Target, the C-terminal domain-containing anti-sigma K factor RskA protein from Sphingomonas sp. (possibly a single domain of it): MLVAALGTEKPVPAVFEPATGRLRLAGSPAVAAGRVAQLWVIGGDATPHALGLLGDGDNALVLTGVDAARLVAGATLAVSDEPPGGSPQSTPTGPVVATGALRAV

Starting nanobody (VHH): EVQLVESGGGLVQAGGSLRLSCVASGISIEDDLVAWYRQPPGNERDWVATIFQTNTRYADSVKGRFTVSRDNAKNTLYLQMNSLEPEDTATYYCWDQFRAIWGQGTLVTVSS

In silico complex, binder last:
Amino acid sequence: MLVAALGTEKPVPAVFEPATGRLRLAGSPAVAAGRVAQLWVIGGDATPHALGLLGDGDNALVLTGVDAARLVAGATLAVSDEPPGGSPQSTPTGPVVATGALRAV
Amino acid sequence: EVQLVESGGGLVQAGGSLRLSCVASGISIEDDLVAWYRQPPGNERDWVATIFQTNTRYADSVKGRFTVSRDNAKNTLYLQMNSLEPEDTATYYCWDQFRAIWGQGTLVTVSS
């Protein structure tokens, strides 16, 4: 199991199970009205990789292949504030509103 | 007020070196993903190098010649450019990915 706390003031807990590829968030970091929250992982290549869009409330994603392999201890999860449908590019285009490092438990 | 300000550009002979600086004010860049981009005359802005925490990544065209680094005490991002070529002529910009802000740019001209 890997865990992260996204943000500092009202942290969103995230739990990743490597054996199944399941990533669960208990909530979603706030973004501006009319915008969408997008989840990224940043690891040793210093490059944000998109994992999916977050909805209101709790979120569940199933990660496979290369995406799942990027979720290791020490990697950083980040959430950006993006246009509807997410970033039009391969990297965030809006500001990052929450981050948290993954750690083993 | 939040801003990024680049400096250190100028005219240099091919084979020479320059060090660019990007000073951040109004924000700390210590925990951010920050990068250098360049815009050659008449062309689009191209990625050059990125630093996040202790990890760095470089465009193939600059690997082995350019080094990105950060001095957190000075809230400053650096780009050391060695073995400069005329193709490196561009306006160089710093970018804070997390804040989604650009600097104003500093011009580098490499003469043959």

The site combines strand residues of the target, including I42, T76 and T99, with its loops at G43 to P48 and T91 to V96. It offers mostly small or nonpolar side chains, threonine hydroxyls and backbone, along with the acidic D45.

At the start, the nanobody's L33 in CDR1 rests against target I42 and P48. In CDR2, F52 lies on target I42, A46 and T76, Q53 hydrogen-bonds to target T76, and N55 meets target G44. In CDR3, Q97 hydrogen-bonds to the backbone of target P92, while F98 covers target I42, V96 and T99 and makes a backbone-to-backbone hydrogen bond with V96.

All mutations are in the nanobody, which is numbered sequentially, without an antibody numbering scheme. The structures and the changes in binding are all computed predictions, and none is measured.

## Trial 1

R57->T, Q97->L and F98->T together are predicted to destabilize the complex severely. The variant has no reliable binding pose, so only the old contacts can guide an explanation. Threonine cannot replace the F98 ring across target I42, V96 and T99, and leucine cannot make Q97's side-chain hydrogen bond. R57 only grazes target D45 and T47, which makes the CDR3 mutations the likelier causes.

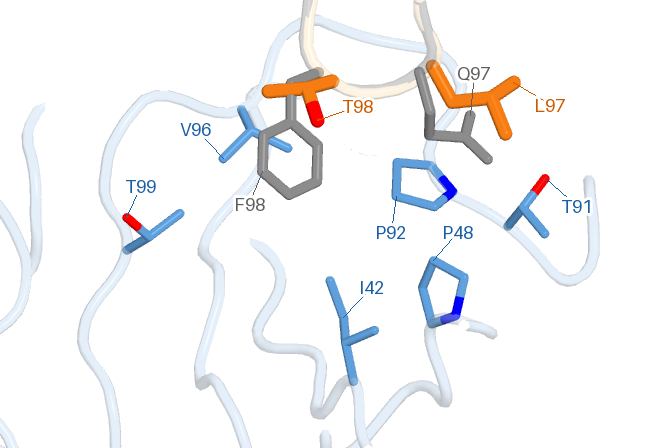
F98->T and Q97->L on the earlier pose near target I42, P92, V96 and T99, with old side chains gray, new ones orange and target residues blue. These views use one predicted model apiece and draw its polar contacts as dashes; the text goes by what most predictions agree on, which may be fewer bonds.

## Trial 2

With Q97->D, F98->L and A100->Y, computed binding goes far down, and the model cannot place the nanobody with confidence. Leucine keeps position 98 nonpolar but lacks the broad aromatic face. Aspartate may also sit poorly by the backbone of target P92, and tyrosine adds bulk where A100 skims target T93 to P95. Any of these could be responsible.

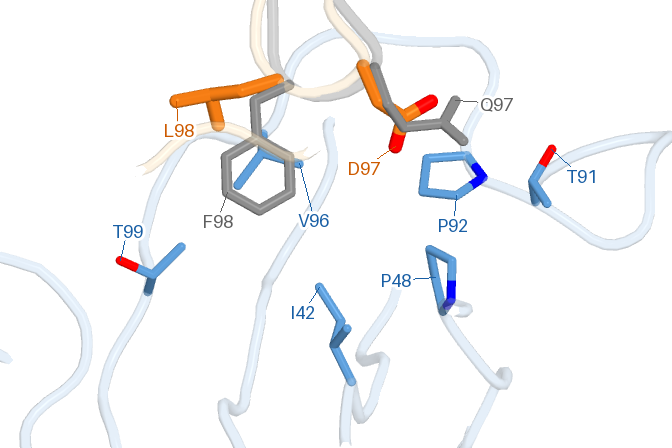
F98->L and Q97->D on the earlier pose, near target I42, P92, V96 and T99.

## Trial 3

T50->E, alone in CDR2, scores far below the current lead, which is still the starting design. T50 only brushes target A46, yet the variant has no dependable pose. The problem is probably what glutamate introduces, perhaps a negative charge too near target D45.

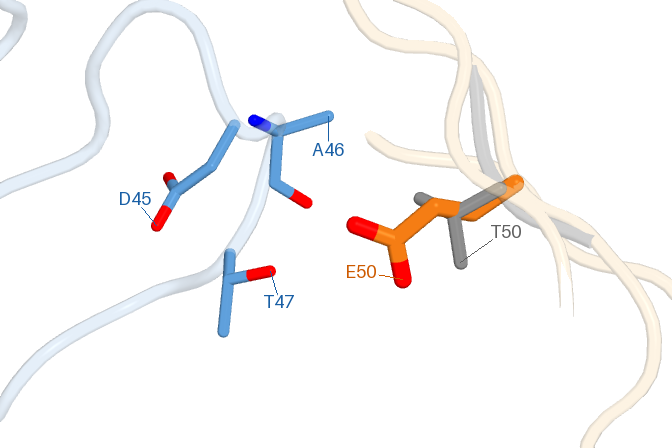
T50->E on the earlier pose, beside target D45, A46 and T47.

## Trial 4

The combination of L33->F, F52->W and R99->K underperforms badly in silico and leaves the pose uncertain. Nanobody L33 and F52 both lean on target I42, so enlarging them together may crowd that patch. R99->K keeps its charge at a position that hardly reaches target P95, and is the least likely cause.

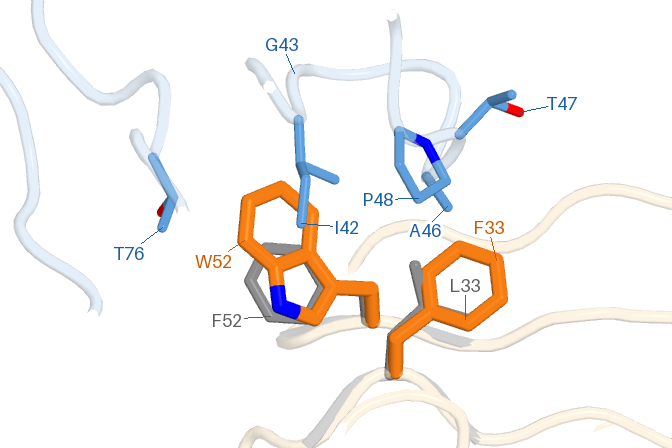
F52->W and L33->F on the earlier pose, around target I42, A46, P48 and T76.

## Trial 5

F52->W, R57->N and A100->E are computed to be strongly unfavorable as a set, with no trustworthy pose. Tryptophan at 52 is shared with trial 4, suggesting that its double ring fits poorly among target I42, A46 and T76. It is never tested alone, however, and this variant also removes a positive charge near target D45 and adds a negative one in CDR3.

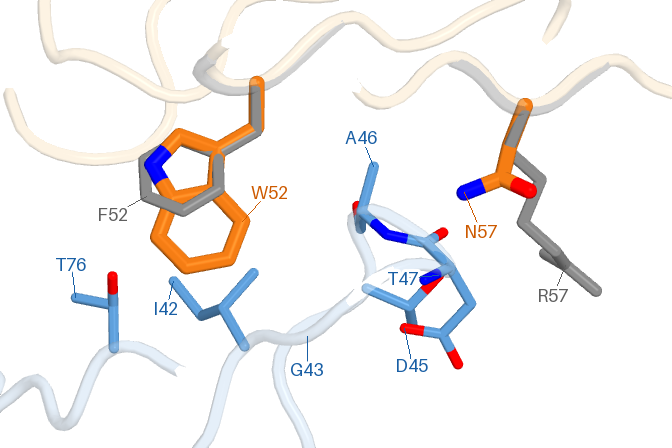
F52->W and R57->N on the earlier pose, near target I42, D45, A46, T47 and T76.

## Trial 6

E30->D, Q97->M and R99->K are predicted to stabilize the complex, and the variant becomes the current lead. M97 gives up glutamine's hydrogen bond and instead packs against target P48 and P92. A flexible nonpolar chain suits those proline rings, making it a plausible source of the gain, though it is not isolated. Position 30 makes no lasting target contact with either residue, and K99 grazes target P95 as arginine did.

Elsewhere, nanobody W95 now meets target T91 and A100 meets target P95. L33 loses its contact with target P48, and Q53 its hydrogen bond to target T76.

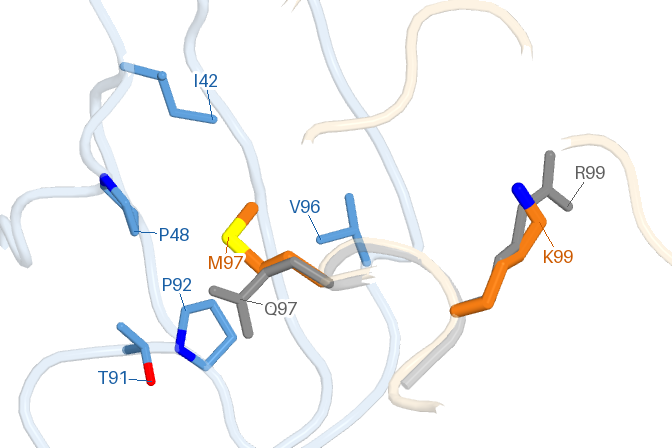
Q97->M and R99->K, shown with target P48, T91, P92 and V96.

## Trial 7

T50->F sends computed binding sharply down from the current lead, with no convincing pose. The threonine it replaces makes only faint contact with target A46. A rigid, bulky ring may simply not fit against this loop.

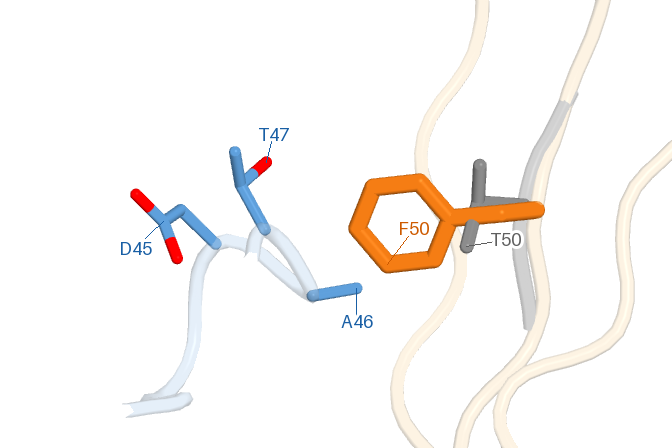
T50->F on the earlier pose, next to target D45, A46 and T47.

## Trial 8

T54->R with W95->Y outperforms the current lead in silico, and both mutations are carried forward. Position 54 has no persistent target contact before or after. Y95 only brushes target P92, whereas tryptophan lay against target T91. Meanwhile, nanobody M97 extends its packing to target T91 and L33 regains target P48. The smaller ring may let these neighbors settle, although a contribution from R54 cannot be excluded.

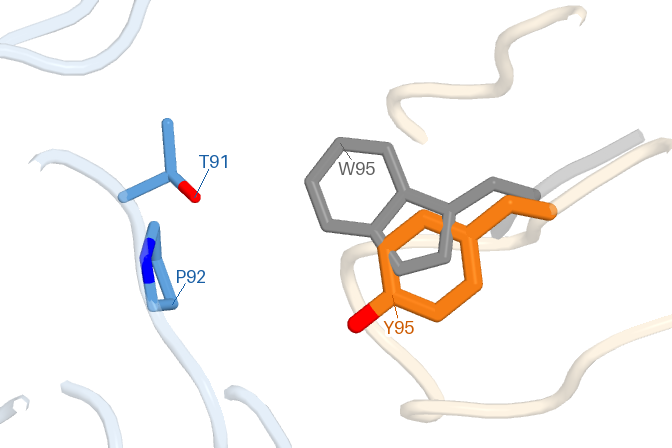
W95->Y beside target T91 and P92.

## Trial 9

A variant carrying T50->S, N55->D and F98->Y scores far below the current lead and has no reliable pose. Serine trims a side chain that now rests on target A46. Aspartate puts a charge against target G44, next to the acidic D45, and tyrosine brings a hydroxyl to the largely nonpolar patch around target I42 and V96. Each mutation looks conservative, and their effects cannot be separated.

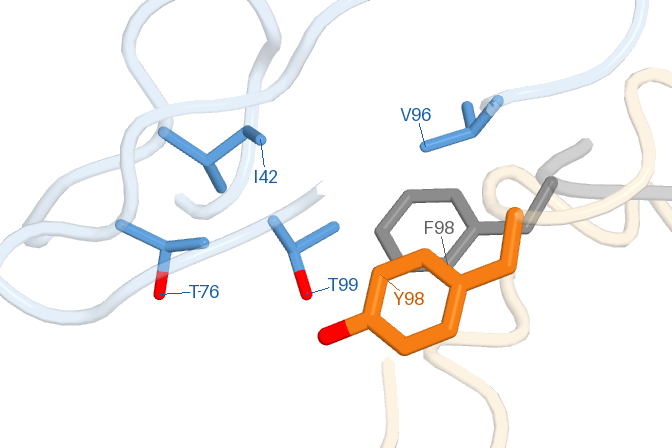
F98->Y among target I42, T76, V96 and T99.

## Trial 10

Pairing F52->D with N55->V is predicted to destabilize the complex greatly, and no pose emerges with confidence. Aspartate replaces the ring covering target I42, A46 and T76 with a short, charged group that is costly to bury. That is the likelier problem, though branched valine may also fit worse than asparagine against target G44.

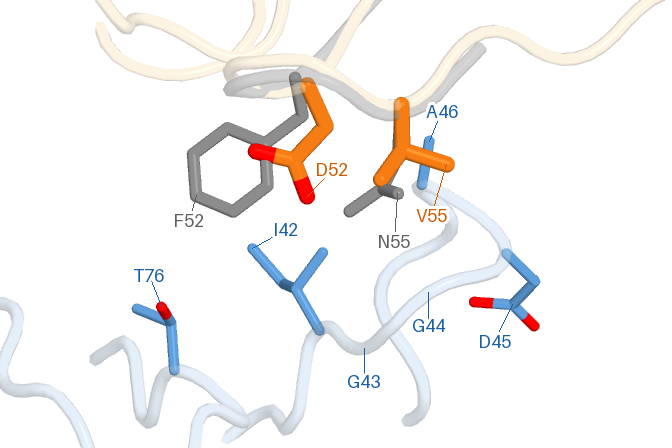
F52->D and N55->V on the earlier pose, near target I42, G44, A46 and T76.

## Trial 11

L33->V on its own is computed to be highly unfavorable, and the pose becomes uncertain. Leucine spans target I42 and P48. Valine is also nonpolar, but it is shorter and branches closer to the backbone, so reach and shape appear to matter here.

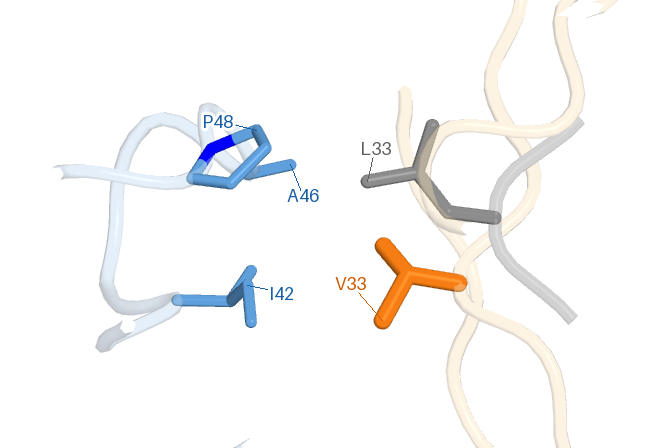
L33->V near target I42, A46 and P48.

## Trial 12

With D31->E, Y95->W and M97->I, the design underperforms the current lead in silico, though it retains a modelled pose. I97 touches target P92 but loses methionine's contacts with target P48 and T91, consistent with a shorter reach. The restored W95 only skims target Q89, T91 and P92, and nanobody A100 loses its packing on target G94. Position 31 has no stable target contact either way, so the CDR3 mutations probably account for the decline.

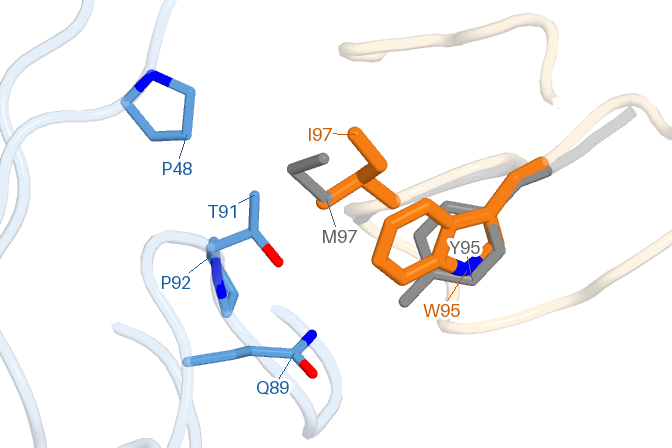
M97->I and Y95->W with target P48, Q89, T91 and P92.

## Trial 13

Computed binding goes steeply down with L33->Y, T56->V and R57->K, and the nanobody has no dependable placement. As in trial 4, an aromatic ring at 33 may be too bulky for the space by target I42 and P48. Lysine keeps the charge of R57 but may not reproduce its packing on target D45. T56 makes only glancing contact with target A46.

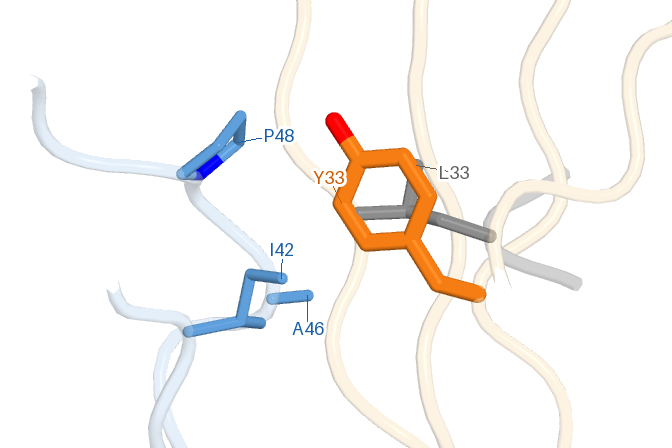
L33->Y beside target I42, A46 and P48.

## Trial 14

Y95->W, M97->Q and K99->N together score far below the current lead, without a credible pose. Positions 95 and 97 return to their starting residues, and polar glutamine presumably forfeits methionine's packing on target P48, T91 and P92. The starting design holds a pose with that same pair, however, so the old contacts do not fully explain the result. Losing the charge at 99 may contribute.

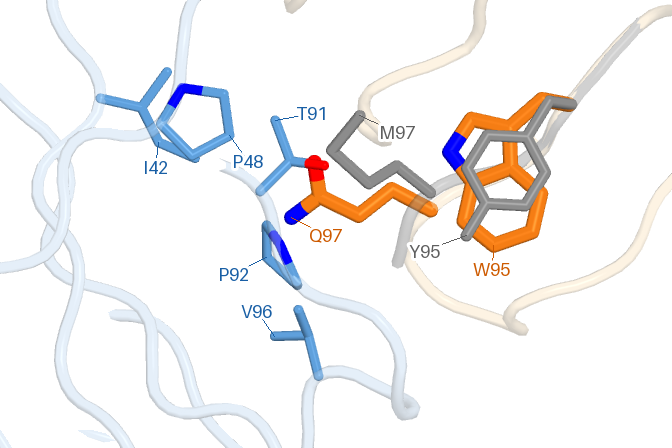
M97->Q and Y95->W on the earlier pose, near target P48, T91 and P92.

## Trial 15

The set T50->S, F98->L and A100->V is predicted to be strongly destabilizing and yields no reliable pose. It alters the contacts with target A46 and G94 and again takes the ring off target I42, V96 and T99. Every variant that replaces F98 fares very poorly, but each carries other mutations, and here T50->S is also a suspect.

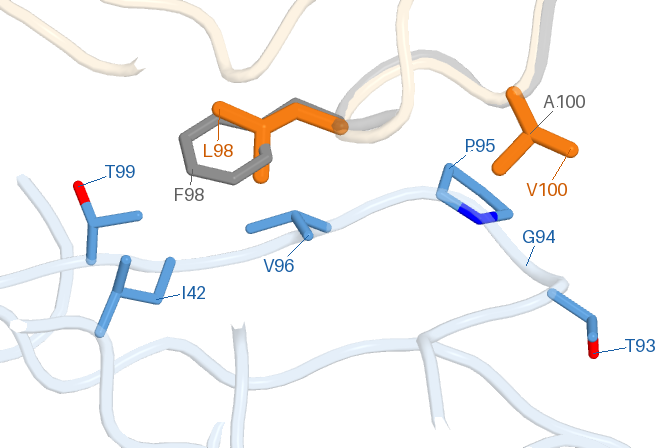
F98->L and A100->V on the earlier pose, with target I42, G94, P95, V96 and T99.

## Trial 16

T50->R alone scores above the current lead and takes its place. Arginine keeps the contact with target A46 and adds both packing and a hydrogen bond to target T47. Size alone therefore does not explain the results with glutamate and phenylalanine. A flexible, positively charged hydrogen-bond donor seems to suit this acidic loop, although no salt bridge from R50 to target D45 is modelled.

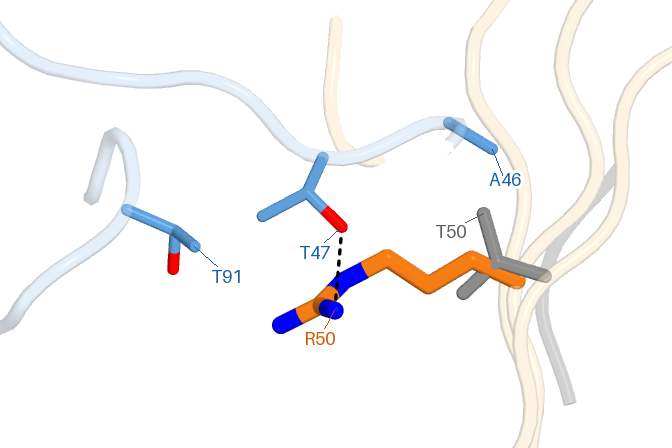
T50->R with target A46, T47 and T91.

## Trial 17

R50->P, F52->Y and A100->V are computed to be favorable together, giving a new lead. Y52 keeps the ring's contacts with target I42, A46 and T76 and adds a hydrogen bond to T76. Compact P50 still rests on target A46 but gives up arginine's contacts with T47. V100 lies on target G94 and P95 as alanine did, which suggests it is not the main problem in trial 15. The added hydrogen bond is a reasonable explanation for the gain, but none of these mutations is isolated.

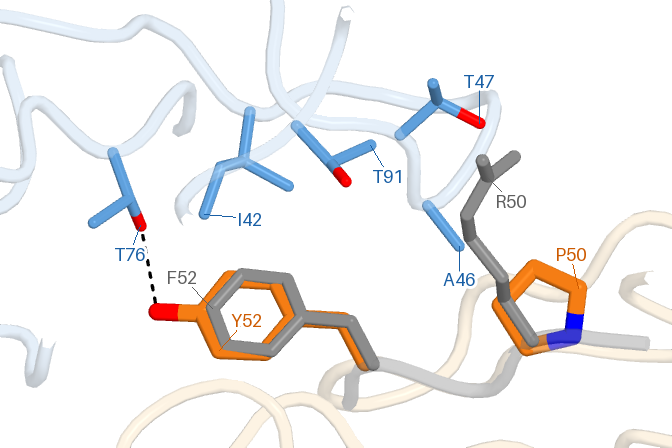
F52->Y and R50->P among target I42, A46, T47 and T76.

## The final design

The trial 17 variant is the best overall, scoring far above the start with a confidently predicted interface. Relative to the start it carries E30->D, T50->P, F52->Y, T54->R, W95->Y, Q97->M, R99->K and A100->V.

Final sequence: EVQLVESGGGLVQAGGSLRLSCVASGISIDDDLVAWYRQPPGNERDWVAPIYQRNTRYADSVKGRFTVSRDNAKNTLYLQMNSLEPEDTATYYCYDMFKVIWGQGTLVTVSS

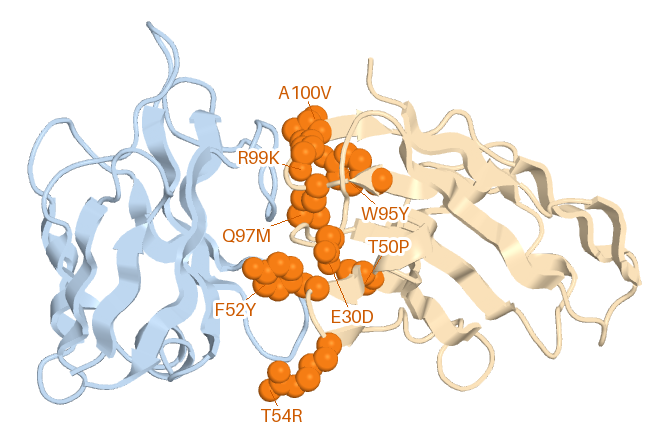
The whole final complex, with the target pale blue, the nanobody pale orange and side chains that differ from the start as orange spheres.

## What the predictions favor

The predictions favor a closely fitted nonpolar core around target I42, formed by nanobody positions 33, 52 and 98. Position 33 does best with leucine, which reaches target P48. Position 52 suits a single aromatic ring, with tyrosine also hydrogen-bonding to target T76. Position 98 is best left as phenylalanine, covering target V96 and T99 with its backbone paired to V96. Nearby, position 97 favors a long, flexible nonpolar chain such as methionine against target P48, T91 and P92.

Around this core, the final model has nanobody N55 against target G44 and hydrogen-bonded to the G43 backbone, while R57 lies on target D45 and hydrogen-bonds to T47. Position 50 accepts arginine or, alongside Y52 and V100, proline. A small nonpolar residue at 100 suits target G94 and P95.

The clearest things to avoid are valine at 33 and glutamate or phenylalanine at 50, each strongly unfavorable in prediction on its own. Combined mutations also argue, less directly, against aromatics at 33, tryptophan or aspartate at 52, replacing F98, and adding acidic residues near the target's D45 loop.